Interviewer: The starting design is a nanobody against a bacterial winged helix-turn-helix domain-containing protein.

Target: MAVPTYDLFIEPVLRYLAAHPEGVSAKDAHEAAADVLCVSDEDRQELLPSGAQLIYKNRAGWAHDRLKRAGLSSSPRRGTWKILRRDLIL

Starting design: EVQLVESGGGLVQPGRSLTLSCAASGFTFSSAGMGWYRQAPGKQRELVAAILEGLTIYADSVKGRFTISRDNAKNSIYLQMNSLRPEDTALYYCAAFPLDSPPNYWGQGTQVTVSS

Computed backbone of the complex, before any changes:
């Protein structure tokens, strides 16, 4: 098991967004979360069975979807992730 | 049919405690994100506490006083509210964000009133 499941991506994504409250690129958030989770360069090349997307990016994306649904973050435009609340404590 | 039923609200004096409960049905509870939100008159609904998988998140204003918990066997979440203050007065909502369903679901709310 090389890439962690999406649930493990939730906290690192949230912390990264909180550290950059003006918004970040989704690409930067993927990399920051993978760095925190120690995802190797080799594992960052693994594709979904469909071949359509890299696994680590897909899992970070699902983590961000959960944050958005809970009202903690948003996608103000395509490829940009932004925290909605600065007054949150983990 | 999805149902979220809050209970445990009431009128209490400052400094006292309440426990809110939310019983859920009609969706796969164990895979859903869950949370407590509140709305005071004339204000926007705000997050109080959420459980997203294993991560618990609190509004800064309630950290250290409120505790969210989840019991998958009872399909329920709880909010233990200690050291209540008048500014905690609000209608408290349970919310669910099921993994296998696009819509979020909301309860009807339970009133908490903190007054001398």
């Amino acid at each position: 098991m090389a890439v962690p499941t999406y649930d493990l991506f939730i906290e690192p994504v949230l912390r990264y967004l909180a550290a950059h409250p003006e918004g970040v690129s989704a690409k930067d958030a993927h990399e920051a979360a993978a760095d925190v989770l120690c995802v190797s360069d080799e594992d960052r090349q693994e594709l979904l069975p469909s071949g359509a997307q890299l696994i680590y990016k897909n899992r970070a994306g699902w983590a961000h979807d959960r944050l958005k649904r809970a009202g903690l973050s948003s996608s103000p435009r395509r490829g940009t992730w932004k925290i909605l609340r600065r007054d949150l404590i983990l | 049919e999805v149902q979220l039923v809050e209970s445990g609200g009431g009128l209490v004096q400052p400094g006292r405690s309440l426990t809110l409960s939310c019983a859920a049905s009609g969706f796969t509870f164990s895979s859903a994100g869950m949370g407590w939100y509140r709305q005071a008159p004339g204000k926007q609904r705000e997050l109080v506490a959420a459980i997203l998988e294993g991560l618990t998140i609190y509004a800064d204003s309630v950290k250290g006083r409120f505790t969210i918990s989840r019991d998958n066997a009872k399909n329920s979440i709880y909010l233990q509210m200690n050291s209540l203050r008048p500014e905690d007065t609000a209608l408290y909502y349970c919310a669910a964000f099921p993994l296998d369903s696009p819509p979020n679901y909301w309860g009807q709310g339970t009133q908490v009133t903190v007054s001398s």

How does it sit?

Designer: All structures and outcomes here are computed predictions, plausible but unconfirmed by measurement. Numbering runs sequentially along each chain, not by an antibody scheme.

The binder's CDR2 lays L52, L55 and I57 across a largely hydrophobic target patch including I10, L14, A70, L72, L88 and L90. Binder Y58 and D60 pair their backbones with target loop residues I89 and D87, while CDR3 surrounds target R69 with hydrogen bonds.

Interviewer: Is the L55→I variant worth pursuing for binding?

Designer: No, it is predicted to bind worse. In CDR2, leucine rests against target I10, E11 and L90. Isoleucine branches closer to the backbone and may fit less well, but the variant has no reliable placement to confirm that.

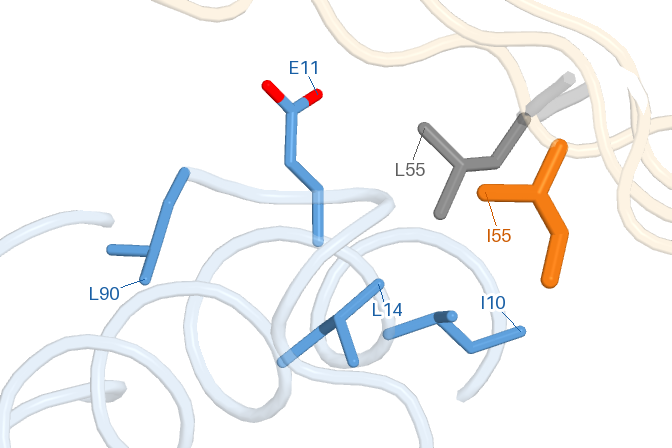
L55→I near target I10, E11, L14 and L90, with the old side chain gray, the new one orange and target residues blue. Dashes in these pictures mark polar contacts in a single prediction; the description keeps to bonds found in a majority of the models.

Interviewer: If Y58→R were the only difference, would binding remain the same?

Designer: No, predicted binding rises sharply, making this the best design so far. This CDR2 position keeps its backbone bond to target I89. Binder F97 gains a backbone hydrogen bond to target R66 and binder L99 meets target Y6, while binder K63 loses its bond to target L90. The benefit may be indirect.

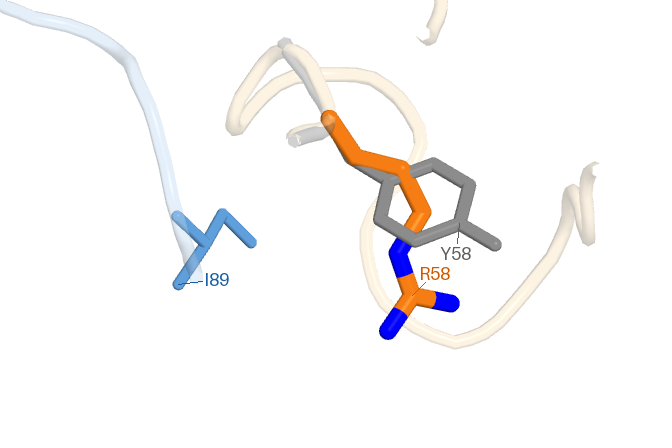
Y58→R beside target I89.

Interviewer: Which way does binding move with P98→T/L99→Y/P102→R?

Designer: Downward, in the prediction. Within CDR3, position 99 trades target Y6 for R66. Positions 98 and 102 keep their backbone bonds to target R69, but binder S101 and P103 lose theirs, and F97 loses its bond to target R66. The loop may shift, though no single change can be blamed.

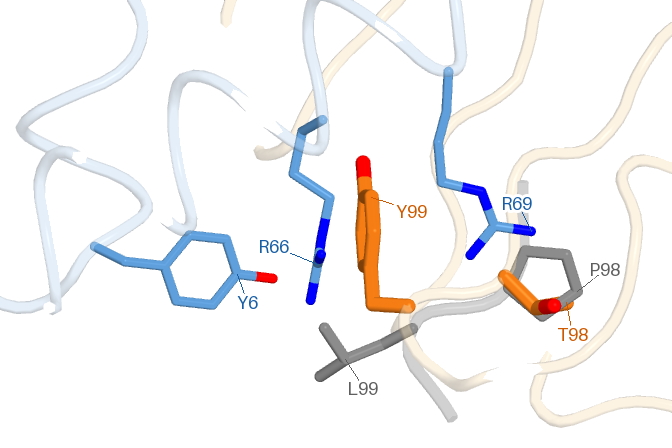
L99→Y and P98→T with target Y6, R66 and R69.

Interviewer: Is R58→W expected to keep, gain or lose binding?

Designer: It is expected to keep about the same binding, so arginine stays. Tryptophan preserves the backbone bond to target I89 and also leans against that residue. A positive charge therefore seems unnecessary here, and these contacts don't explain why tyrosine does worse.

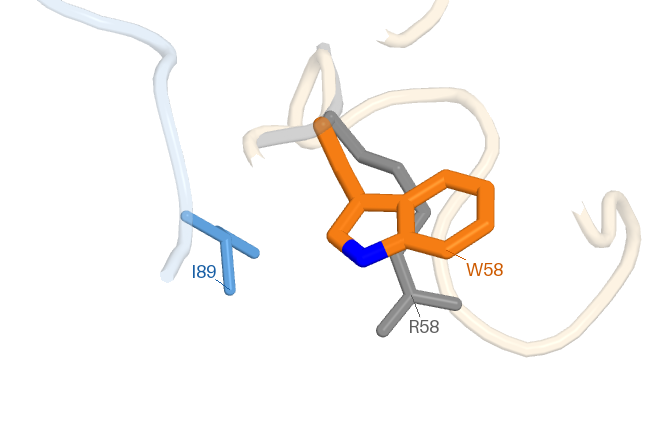
R58→W beside target I89.

Interviewer: With R58 in place, is L55→I good or bad news?

Designer: Bad news: predicted binding suffers greatly. Leucine's fit against target I10, E11 and L90 again gives way to an uncertain pose. The two side chains are equal in size, which suggests that shape matters.

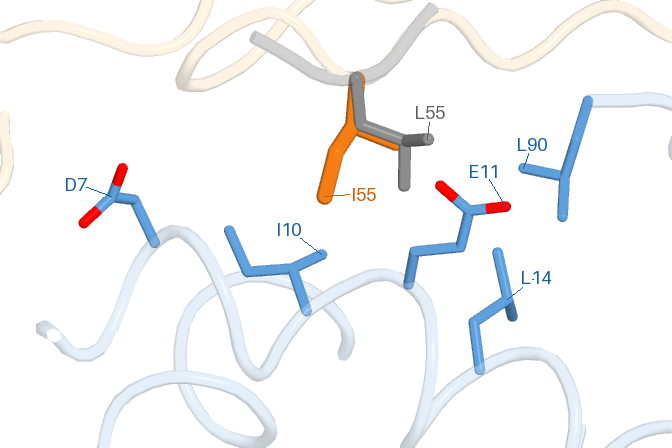
L55→I laid onto the earlier design's pose, with target D7, I10, E11, L14 and L90.

Interviewer: Is the binder improved by P103→E?

Designer: It appears so in the prediction, and the change carries forward. Either residue bonds to target R69 through the CDR3 backbone, so the contacts don't explain the gain. Glutamate might complement the arginine's charge, or removing proline might relax the loop.

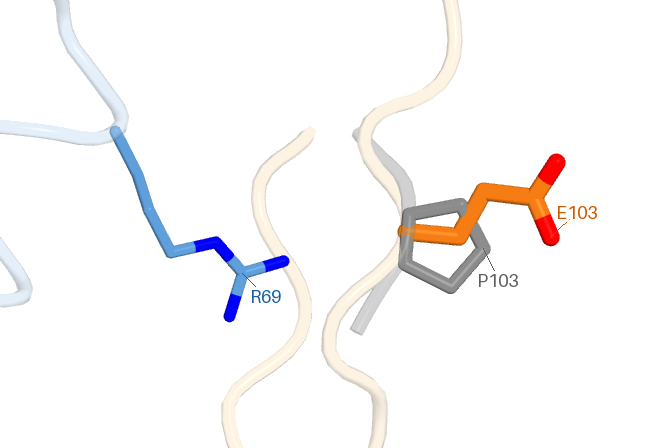
P103→E beside target R69.

Interviewer: Is N104→E worth pursuing?

Designer: No, it is predicted to bind far worse. This CDR3 asparagine hydrogen-bonds to both the backbone and side chain of target R69, whereas glutamate hardly reaches it. An amide can donate and accept hydrogen bonds, and a negative charge apparently cannot replace that arrangement.

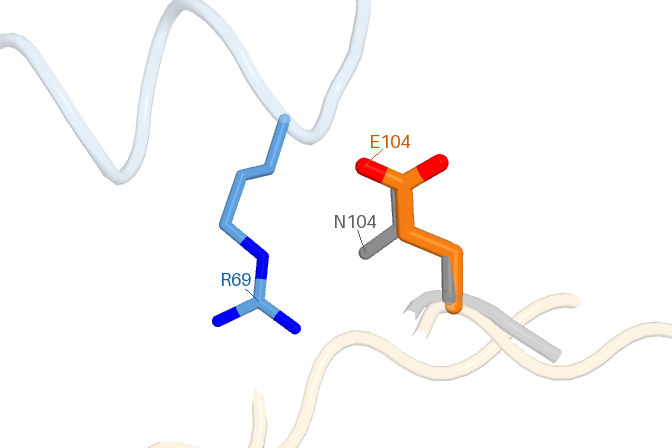
N104→E beside target R69.

Interviewer: Would binding stay the same with E53→A/F97→L/S101→I?

Designer: No, it is expected to decrease. In CDR2, alanine keeps contact with target I10 but gives up D7 and the hydrogen bond to Y6. In CDR3, positions 97 and 101 lose their backbone bonds to target R66 and R69, respectively, and only graze the surface. A new salt bridge between binder E46 and target R85 apparently doesn't compensate. Each change's share is unresolved.

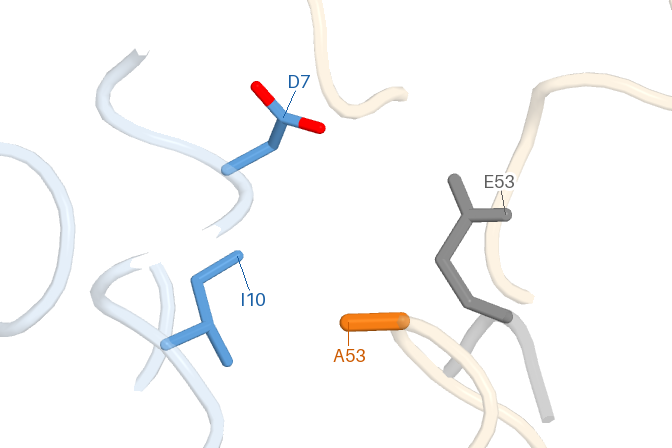
E53→A with target D7 and I10, the old binder laid onto the new pose.

Interviewer: In which direction does P98→F take binding?

Designer: Steeply downward, as modelled. Proline's backbone bonds to target R69, while the phenylalanine variant finds no dependable pose. Proline's ring may hold CDR3 in a shape that presents its backbone to the arginine.

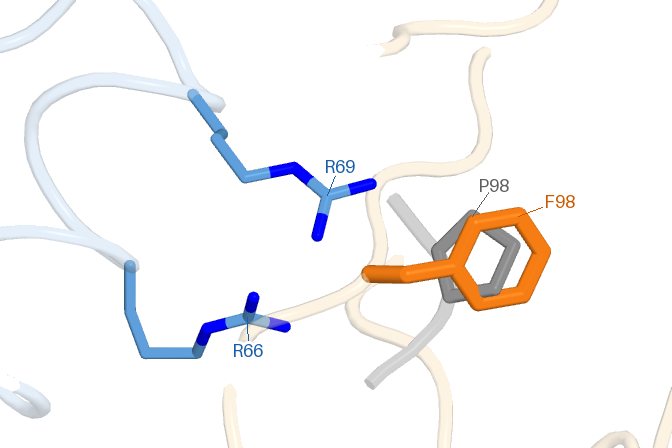
P98→F laid onto the earlier design's pose, with target R66 and R69.

Interviewer: Should L52→D/T56→M/F97→E keep, gain or lose binding?

Designer: It is predicted to lose a great deal. Beforehand, binder L52 sits against target I10 and A70, binder F97 against target R69 and A70, and binder T56 at the interface's edge. The variant cannot be placed reliably. Burying two carboxylates where hydrophobic side chains sit could be costly, but the three effects aren't separated.

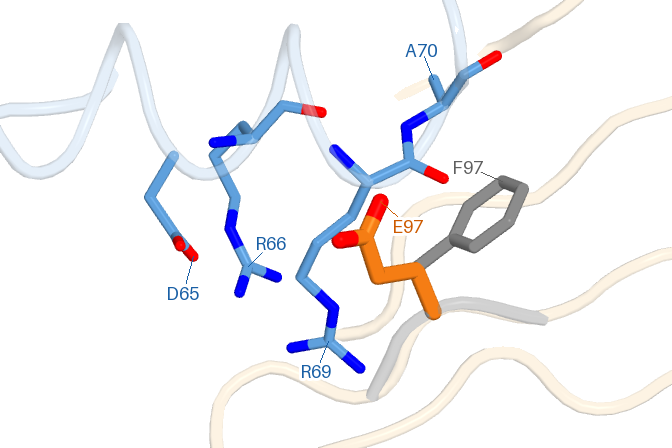
F97→E laid onto the earlier design's pose, with target D65, R66, R69 and A70.

Interviewer: Is L52→V good or bad news for binding?

Designer: Bad news: computed binding falls. Leucine in CDR2 nestles against target I10 and A70, while valine only brushes them. It is still hydrophobic, but probably too short to fill the space.

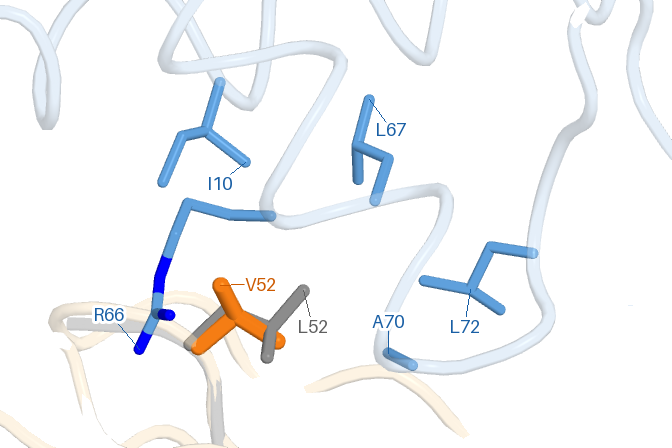
L52→V among target I10, R66, L67, A70 and L72.

Interviewer: Does N104→F improve the binder?

Designer: It appears not; predicted binding is far worse, and no trustworthy pose emerges. Phenylalanine's side chain cannot reproduce asparagine's hydrogen bonds to target R69. Together with the glutamate result, this suggests that the small amide is what suits the site.

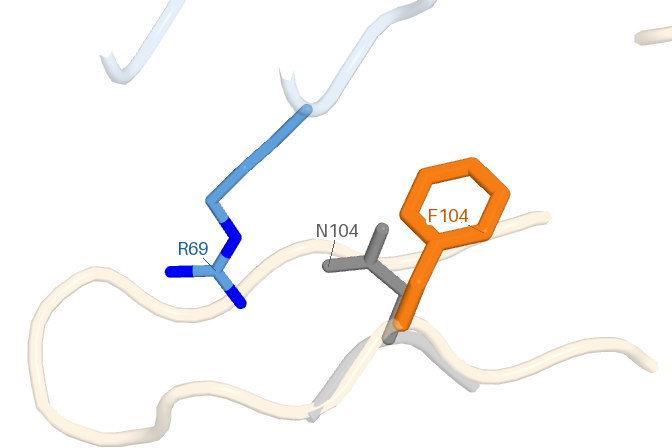
N104→F laid onto the earlier design's pose, with target R69.

Interviewer: Is the A59→Y variant worth pursuing?

Designer: No, it is expected to bind worse. This CDR2 alanine scarcely meets the target, whereas tyrosine presses against target L72, R85, D87 and L88. However, binder L47 loses its backbone bond to target R85, and binder I57 loses contact with target L88. The ring may crowd out useful interactions, despite new salt bridges elsewhere.

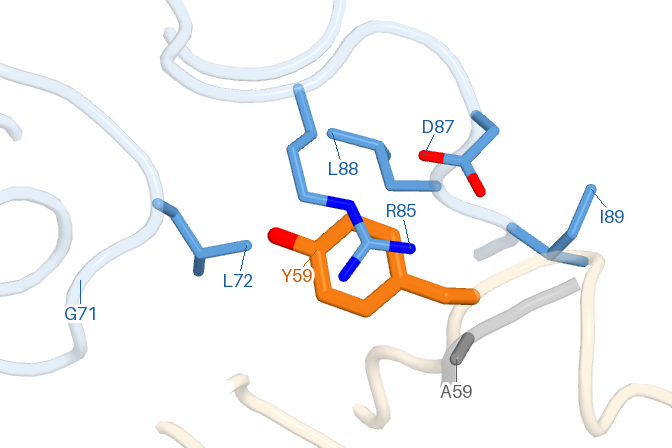
A59→Y among target L72, R85, D87 and L88.

Interviewer: If T56→Q were the only difference, would binding remain the same?

Designer: Yes, it is predicted to stay about level, so threonine remains. Both side chains merely skim target I89 and L90, suggesting that this CDR2 position contributes little directly.

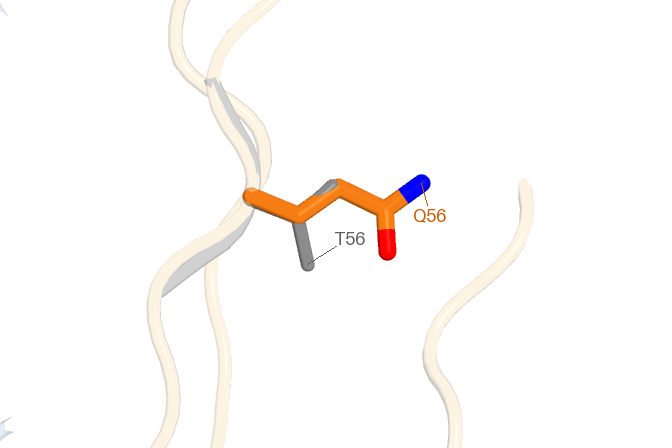
T56→Q, with no target residue close enough to be drawn.

Interviewer: Which way does binding move with E53→G/F97→I/P102→S?

Designer: Upward, in the prediction, and this becomes the best design so far. Glycine gives up the hydrogen bond to target Y6, isoleucine preserves phenylalanine's contacts with target R66, R69 and A70, and position 102 stays peripheral. Target R66 gains a hydrogen bond with the backbone of binder P98 and contact with binder L99. CDR3 may settle more closely, but the credit belongs to the combination.

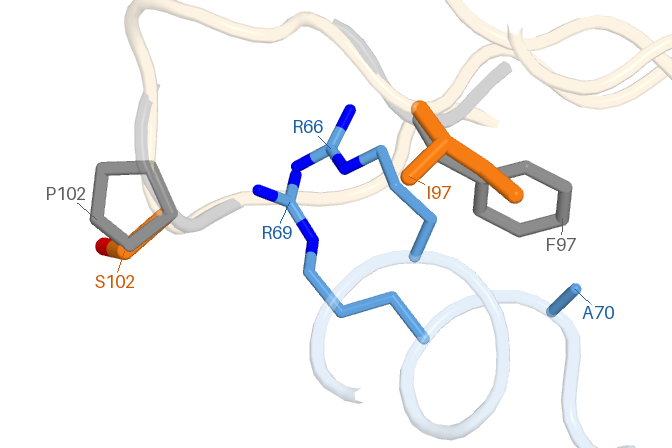
F97→I and P102→S with target R66, R69 and A70.

Interviewer: Is L55→F expected to keep, gain or lose binding?

Designer: It is expected to lose heavily. Phenylalanine retains leucine's contacts with target E11 and L90 but misses I10. Binder I57 also leaves target L72, and binder I97 and P98 lose their backbone bonds to target R66. A poorly fitting ring may disturb both loops.

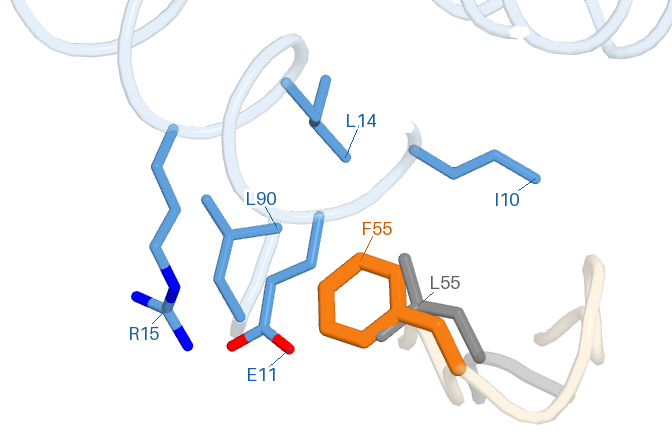
L55→F among target I10, E11, L14, R15 and L90.

Interviewer: Which design comes out best overall?

Designer: The one carrying E53→G/Y58→R/F97→I/P102→S/P103→E. It is predicted to bind far better than the start, with a confidently modelled interface.

Its sequence: EVQLVESGGGLVQPGRSLTLSCAASGFTFSSAGMGWYRQAPGKQRELVAAILGGLTIRADSVKGRFTISRDNAKNSIYLQMNSLRPEDTALYYCAAIPLDSSENYWGQGTQVTVSS

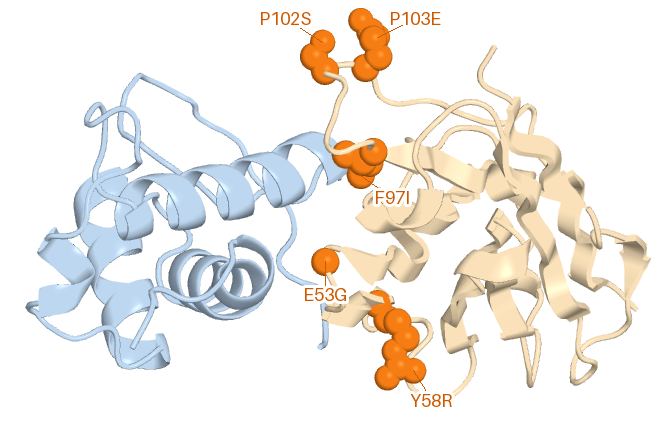
The whole final complex, with the target pale blue, the binder pale orange and side chains that differ from the start as orange spheres.

Interviewer: What does this target want from a binder?

Designer: The predictions favor closely fitting aliphatic side chains on its hydrophobic patch: leucine at binder positions 52 and 55, alongside I57, whose role rests on contacts alone. Binder positions 58 and 60 pair backbones with the target's loop, and arginine or tryptophan suits 58 better than tyrosine.

Around target R66 and R69, they favor a CDR3 rich in backbone hydrogen bonds, with a hydrophobic residue at 97, proline at 98, glutamate at 103 and asparagine at 104. Binder G53, I97 and S102 are supported only as a set, and position 56 tolerates glutamine.

They argue against shortening binder position 52, putting isoleucine or phenylalanine at 55, adding a bulky ring at 59 or 98, or replacing the amide at 104.